A nanobody against a SpoVT-AbrB domain protein

Our target was a SpoVT-AbrB domain-containing protein from the archaeal family Thermoproteaceae, and the sequence used may cover just one domain of it. The site was made up mostly of strands and loops, with aromatic and aliphatic side chains set among several basic ones.

The target had this sequence: MRRRGAVGFLVTELPYRVKVYSNFQVLIPASLVRALDIVNLRYVNITFRFNGVTETIEGARLLRTRHTDSRQFTIPKELREKYGIRPGDYIEIISIKPL

The starting binder was a nanobody of 126 residues: QVQLVESGGGLVQAGGSLRLSCAASGRILSILVMGWYRQAPGKQRELVAAINQFGRTIYGDFVKGRFTISRGNAKNTVYLQMNSLSVEDTAVYYCAAVAVLLDEGDPSLLIEESYWGQGTQVTVSS

The two are predicted to dock like this:
Amino acid sequence: MRRRGAVGFLVTELPYRVKVYSNFQVLIPASLVRALDIVNLRYVNITFRFNGVTETIEGARLLRTRHTDSRQFTIPKELREKYGIRPGDYIEIISIKPL
Amino acid sequence: QVQLVESGGGLVQAGGSLRLSCAASGRILSILVMGWYRQAPGKQRELVAAINQFGRTIYGDFVKGRFTISRGNAKNTVYLQMNSLSVEDTAVYYCAAVAVLLDEGDPSLLIEESYWGQGTQVTVSS
């Protein structure tokens, strides 16, 4: 049995440390999307830190996930290869800005 | 399919202690938040405690330092240590979690979903 939105403790601010999943997807939790007021944005600039290095993904596409206001984006191939970012690693999202 | 399995409920004397546990199983990529709600007869379900993926915790106001939520060593397991129990703590306690999973139809997509256990009865006798 499952129910949506039942547990109340939620991430609401940046920086936010987040897991990279198997296809290099990164989830921005629904609580954070709402707190940043980005629910209506389709493309953003994302600045993140990994192993002491700061990078910006310009024009990252935010995809909707089912059932909640969470969003996801994919780490570009050139950046993940350049820095050796692998599934299971964590990155730290520093900012998410409108284009 | 995600299942939350609770244990540790039962009958206890006022002033006593109980430890609840909950383990989440299934094809879970990660747990964002996991915790406990309770519902006494005639009352609304209320937050008891929750812990997020980084160890930050929150508690319902009625807890007043008596309960502690913690992570277990086993994957996707949380505990609720309940001390100084009183009759007002009598309720069904539900484990709940917010999990990240892969979409069943498209593994390039993630989903964020909430899950609930079946509940475990805690009864505090005077």

Residues are numbered sequentially along each chain, without an antibody numbering scheme. Every structure and outcome here came from computation, and no affinity was measured.

In the starting model, the binder's Val33 in CDR1 and Ala50, Asn52 and Ile58 in CDR2 gathered around the target's Phe9. From CDR3, Val100 and Leu110 lay against the strands carrying the target's Tyr21 and Leu27, while Asp103, Ile111 and Glu113 met the target loop at Arg66 and His67. A script chose the mutations, and each trial was built on, and compared with, the best design so far, which I will call the reference.

Trial 1 combined Asp103Glu and Leu110Glu in CDR3 and was predicted to bind far worse. Asp103 had formed a salt bridge with the target's Arg66, and Leu110 had nestled among the target's Tyr21, Gln25, Leu27 and Gln72. The variant could not be placed reliably. The first mutation kept its charge, so the likelier problem was the second, which offered a carboxylate to a partly hydrophobic patch.

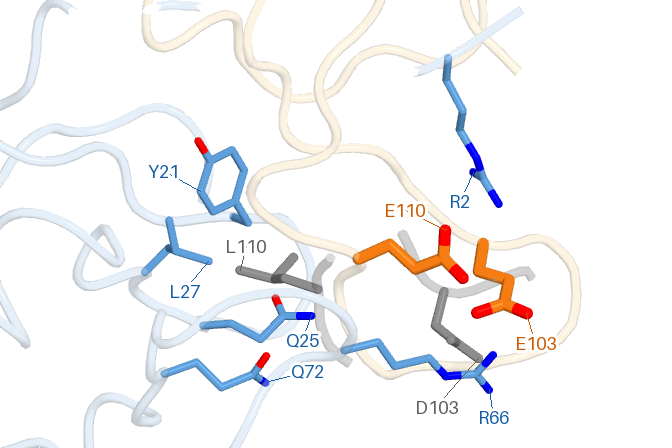
Leu110Glu and Asp103Glu are laid onto the reference pose, with old side chains gray, new ones orange and target residues, including Tyr21, Leu27 and Arg66, blue. Each close-up shows one of several predicted models, with close polar atoms joined by dashes; the text follows the consensus of the predictions, so the two can differ.

Trial 2, with Val33Phe, Asp103Glu and Ile111Trp, ranked worse. The new ring at binder position 33 reached the target's Leu10 as well as Phe9. However, Glu103 made no lasting contact, and Trp111 leaned on the target's His67 where isoleucine had met Arg66. Losing both links to that arginine may have outweighed the added packing.

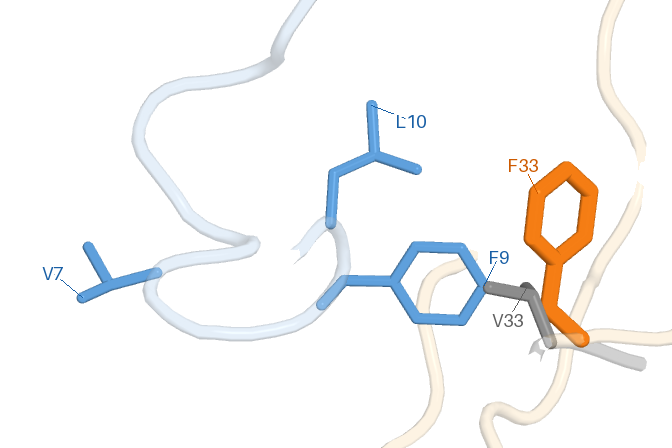
Val33Phe is shown beside the target's Val7, Phe9 and Leu10.

In trial 3, Val100Asp, Ile111Met and Ser114Asn, all in CDR3, were predicted to be severely damaging. No dependable binding arrangement emerged. Ser114 had no regular partner to lose, whereas Val100 had covered the target's Tyr21 and Leu27. Stripping water from an aspartate is costly, which makes that mutation a plausible culprit.

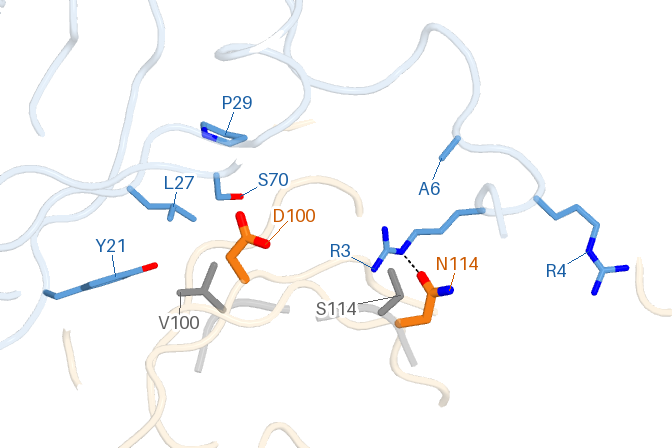
Ser114Asn and Val100Asp appear with target residues including Arg4, Tyr21 and Leu27.

Trial 4 paired Phe54Gln with Asp103Glu and was predicted to be tolerated, ranking about level with the reference, which stayed in place. In CDR2, Phe54 had rested on the target's Tyr16 and Arg17, which glutamine only grazed. Glu103 this time kept the salt bridge to the target's Arg66. The aromatic ring at binder position 54 therefore seemed dispensable.

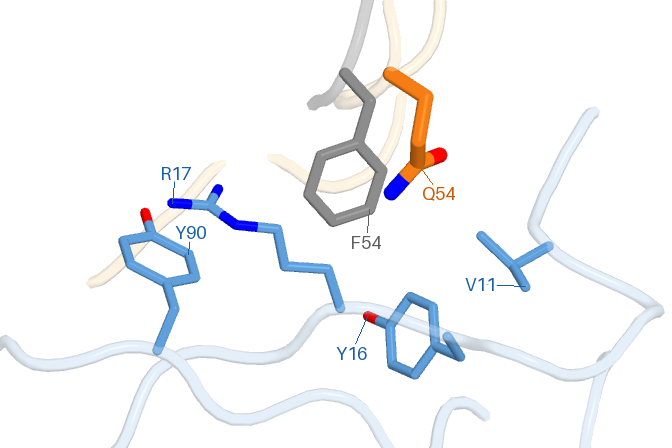
Phe54Gln is drawn with the target's Val11, Tyr16, Arg17 and Tyr90.

Val33Met, Leu110Ser and Glu113Leu made up trial 5, which ranked far worse. The binder's position became uncertain. Serine was probably too small and polar to replace leucine against the target strands, and Leu113 could not supply the side-chain hydrogen bond that glutamate had made to the target's His67.

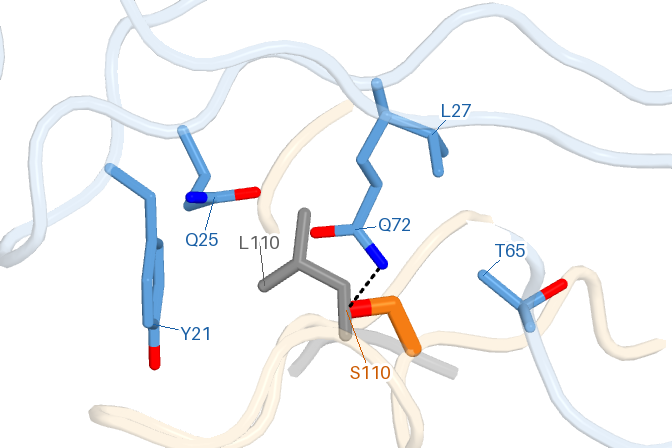
Leu110Ser is shown with the target's Tyr21, Gln25, Leu27 and Gln72.

With Glu112Arg and Glu113Thr, trial 6 was predicted to bind much worse. Glu112 had hydrogen-bonded to the backbone of the target's Ala30, in a helix, and lain against Ser70. The new model was too uncertain to read, but arginine cannot accept a hydrogen bond as a carboxylate does, and its loss may have mattered.

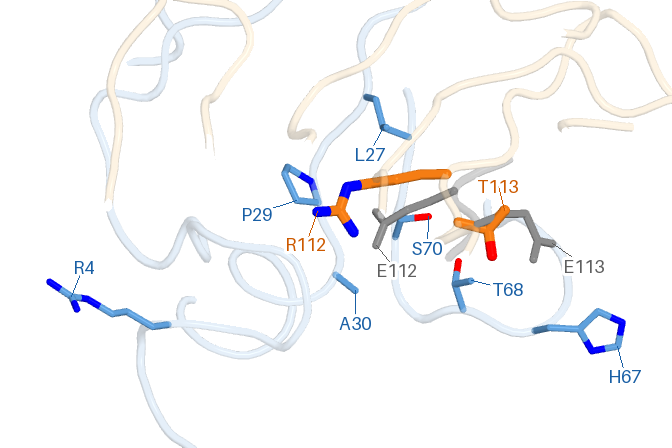
Glu112Arg and Glu113Thr appear with the target's Ala30, His67 and Ser70.

Trial 7 introduced Thr57Ala and Leu110Trp, and it ranked far below the reference. There was no trustworthy pose to inspect. Thr57, in CDR2, had merely brushed the target's Phe9, so suspicion fell on the tryptophan. Although hydrophobic, its broad, rigid ring may not have fitted the space that leucine occupied.

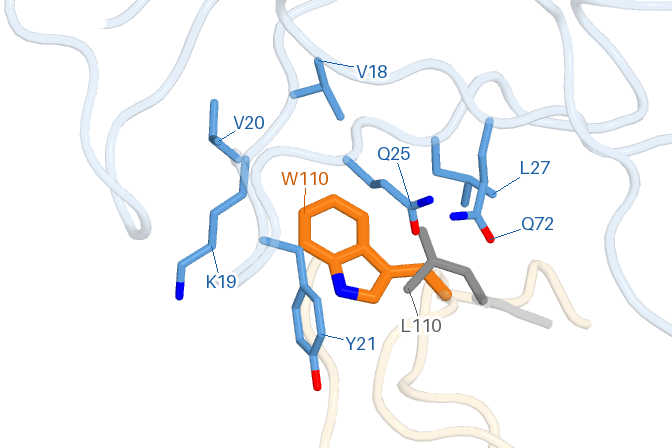
Leu110Trp is drawn with the target's Tyr21, Gln25, Leu27 and Gln72.

In trial 8, the combination of Ser30Phe, Leu110His and Glu113Asn was predicted to be highly damaging. The complex had no well-defined geometry. Phenylalanine removed the CDR1 hydroxyl that had hydrogen-bonded to the target's Tyr21, and histidine replaced the leucine touching that same tyrosine with a polar ring. Either could have loosened the hold on this strand.

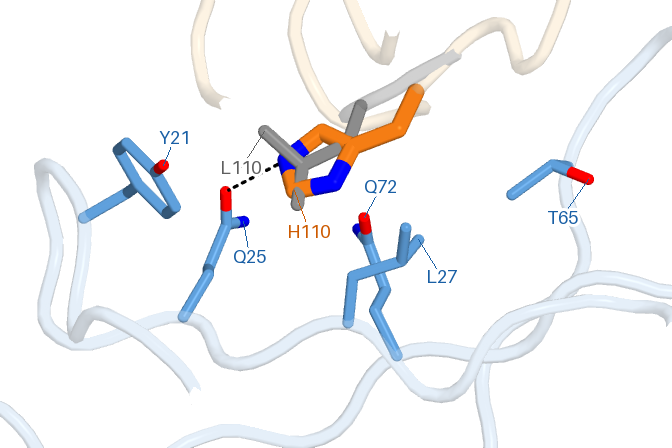
Leu110His appears with the target's Tyr21, Leu27, Thr65 and Gln72.

Trial 9 brought in Val33Glu and Phe54Glu and ranked much worse. Again the binder could not be positioned with confidence. Binder position 54 had already accepted glutamine and lay by the target's positive Arg17, so the more probable offender was Glu33, a charge where valine had met the ring of the target's Phe9.

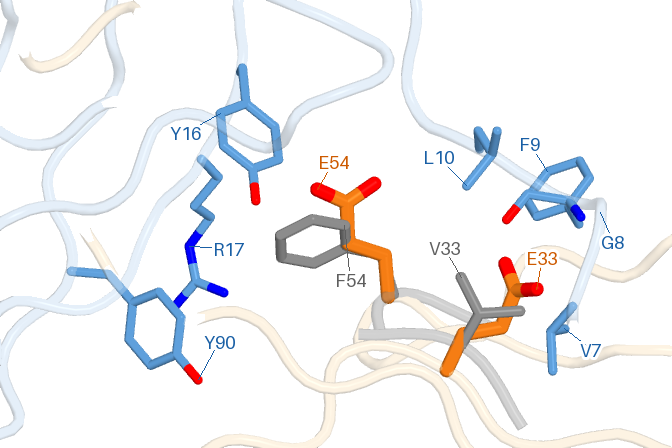
Val33Glu and Phe54Glu are laid onto the reference pose near the target's Phe9, Tyr16 and Arg17.

For trial 10, Asn52Phe, Leu109Thr and Leu110Tyr gave far worse predicted binding. The model offered no reliable contacts. Before the change, Asn52 had touched the target's Phe9, and Leu109 had only skimmed the target's Gln25, Leu63 and Gln72. A poor fit of another ring at binder position 110 would explain the result, though crowding by Phe52 was also possible.

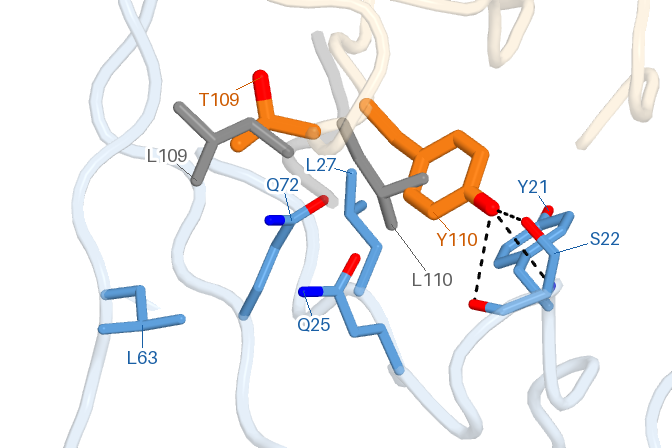
Leu110Tyr and Leu109Thr are shown with the target's Tyr21, Gln25, Leu63 and Gln72.

Trial 11, carrying Arg56Trp, Ile58Thr and Leu110Pro, ranked far worse. The two CDR2 positions met the target's Phe9 much as before. Pro110 still touched the target's Tyr21 and Gln25, but lost Leu27 and Gln72, including a backbone hydrogen bond to the latter. Proline has neither leucine's reach nor a backbone NH, which could account for those losses.

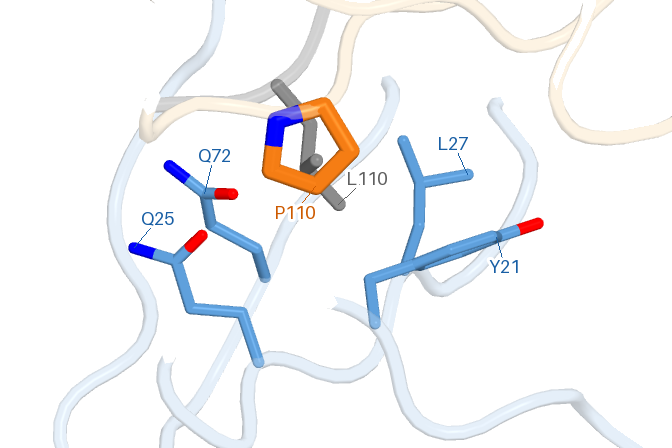
Leu110Pro is drawn with the target's Tyr21, Gln25, Leu27 and Gln72.

Trial 12 combined Val33Asn, Phe54Val and Glu112Asp and was predicted to bind far better. Asn33 stayed against the target's Phe9 and added a hydrogen bond to its backbone, while Val54 retained contact with the target's Arg17. Asp112 kept the bond to the target's Ala30, lay against Leu27 and Pro29, and hydrogen-bonded to Ser70 through both side chain and backbone.

The binder also shifted, bringing its framework Tyr37 to the target's Gly5 and Phe9, while its Asn52 and Ile58 left Phe9 and its Gln53 lost a hydrogen bond to the target's Tyr16. The shorter acid may have let CDR3 settle closer, although no mutation could be credited alone. All three were carried forward in the new reference.

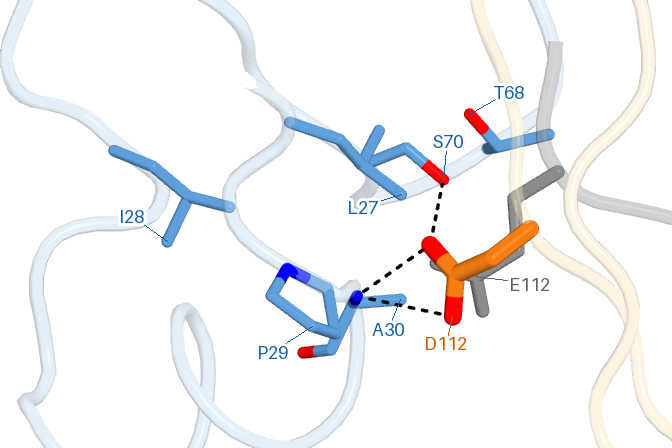
Glu112Asp appears with the target's Leu27, Pro29, Ala30 and Ser70.

In trial 13, Leu32Phe, Ala97Phe and Ser108Phe were predicted to be strongly damaging. In the reference, Leu32 had rested on the target's Pro29, Ala97 had been just within reach of the target's Phe9, and Ser108 had bonded through its backbone to the target's Gln25. No convincing pose remained, perhaps because the added rings crowded the interface.

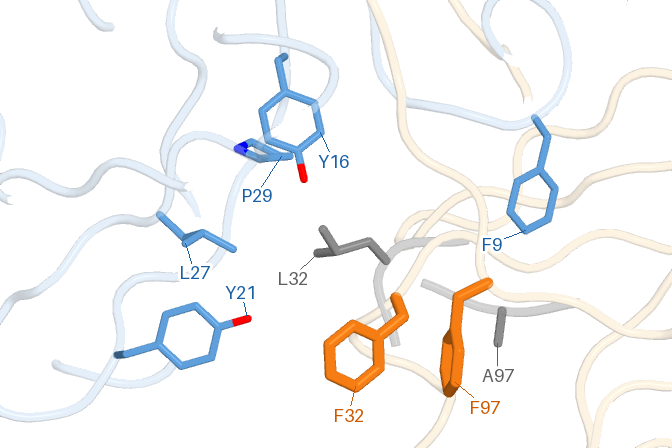
Leu32Phe and Ala97Phe are laid onto the reference pose near the target's Phe9, Leu27 and Pro29.

Gly105Asp and Glu113Lys, both in CDR3, ranked better in trial 14, and this variant became the reference. Gly105 had no consistent partner, and Asp105 only grazed the target's Arg66 and His67. Binder position 113 lightly touched the target's Thr68 both before and after. These contacts did not explain the gain, though a loose attraction between the aspartate and that arginine was conceivable.

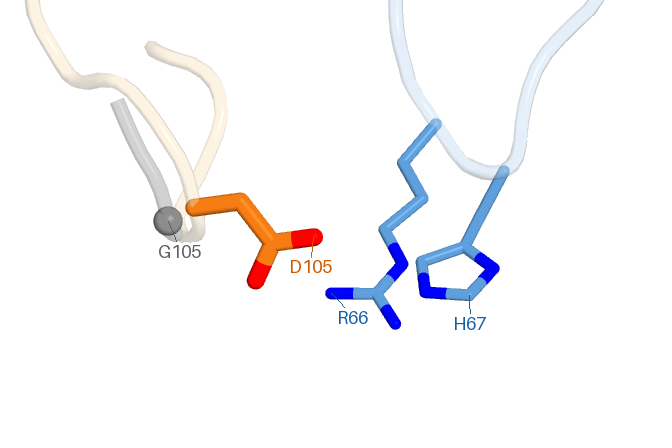
Gly105Asp is shown near the target's Arg66 and His67.

Trial 15 changed CDR1 with Leu32Pro and Asn33Ser and was predicted to bind far worse. Pro32 gave up the contact with the target's Pro29, and Ser33 lost both the packing and the hydrogen bond at the target's Phe9. The binder moved, and its Asp112 also lost part of its hold. This suggested that CDR1 helped keep CDR3 seated.

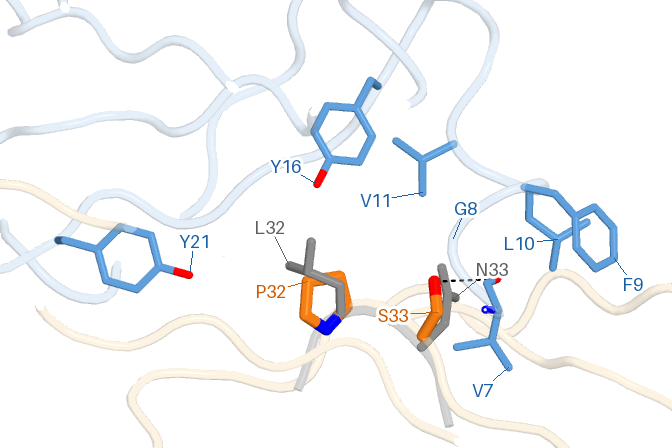
Asn33Ser and Leu32Pro appear with target residues including Val7, Gly8 and Phe9.

With Ser30Glu and Ile111Leu, trial 16 ranked worse. Glu30 kept a hydrogen bond to the target's Tyr21 and also reached Lys19 and Tyr90. Leu111 held on to the target's Thr65 but traded Thr68 and Ser70 for His67. Elsewhere, the binder's Asp103 and Asp105 gained polar interactions, while its Gln53 and Leu109 lost packing. These mixed changes gave no clear explanation, but added polar contacts evidently did not guarantee a better rank.

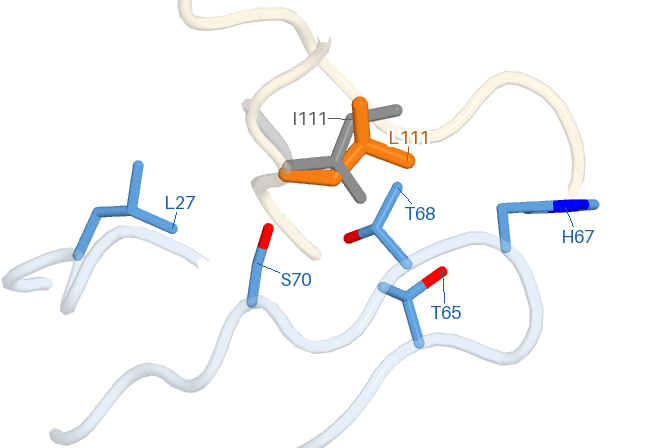
Ile111Leu is drawn with the target's Thr65, His67, Thr68 and Ser70.

Trial 17 applied Ser30Gly, Gln53Asp and Asp112Pro, a set predicted to be very damaging. Gly30 lost the hydrogen bond to the target's Tyr21, and Asp53 met the target's Tyr16 instead of Tyr90. Pro112 made none of the aspartate's bonds to the target's Ala30 and Ser70, and the binder changed position. Removing both the carboxylate and the backbone NH there was probably a large part of the cost.

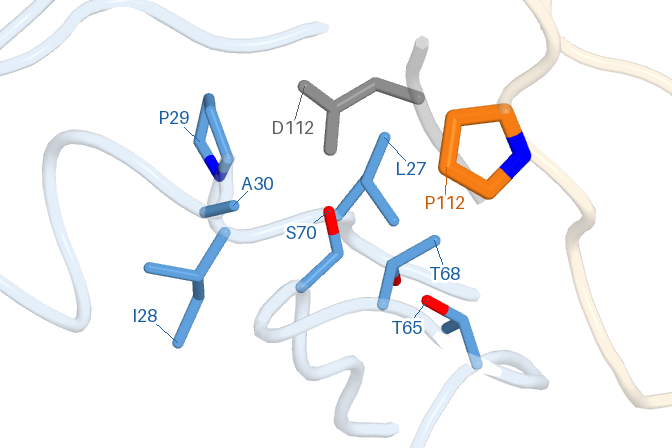
Asp112Pro is shown with the target's Leu27, Pro29, Ala30 and Ser70.

The best design overall came from trial 14 and carried Val33Asn, Phe54Val, Gly105Asp, Glu112Asp and Glu113Lys. It ranked far better than the start, and its interface was predicted with confidence.

This was its sequence: QVQLVESGGGLVQAGGSLRLSCAASGRILSILNMGWYRQAPGKQRELVAAINQVGRTIYGDFVKGRFTISRGNAKNTVYLQMNSLSVEDTAVYYCAAVAVLLDEDDPSLLIDKSYWGQGTQVTVSS

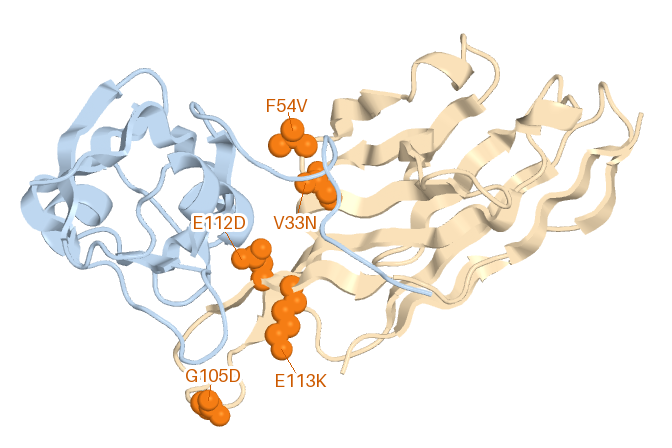
The whole final complex is shown with the target pale blue, the binder pale orange and the side chains that differ from the start as orange spheres.

So what did this target want from a binder? The predictions favored aliphatic side chains on the strands around the target's Tyr21 and Leu27, supplied by the binder's Val100 and Leu110. Every variant that replaced Leu110, whether with an acid, serine, an aromatic ring or proline, ranked far worse, although each also carried other mutations.

They also favored short polar side chains that could pack while hydrogen-bonding to the target's backbone: the binder's Asn33 at the target's Phe9, and its Asp112 at the target's Ala30. In support, the best design kept Ser30 bonded to the target's Tyr21, Leu32 on the target's Pro29, and Ile111 along the target loop from Thr65 to Ser70. There seemed to be more freedom at the edges, where binder position 54 did not need a ring, and an acid at 105 together with lysine at 113 was predicted to be advantageous.

The predictions argued against acids at binder positions 33, 100 and 110, prolines at 32, 110 and 112, and arginine at 112. They gave no encouragement to adding large aromatic rings either. On this surface, they favored modestly sized side chains that preserved the hydrophobic packing and the hydrogen bonds around it.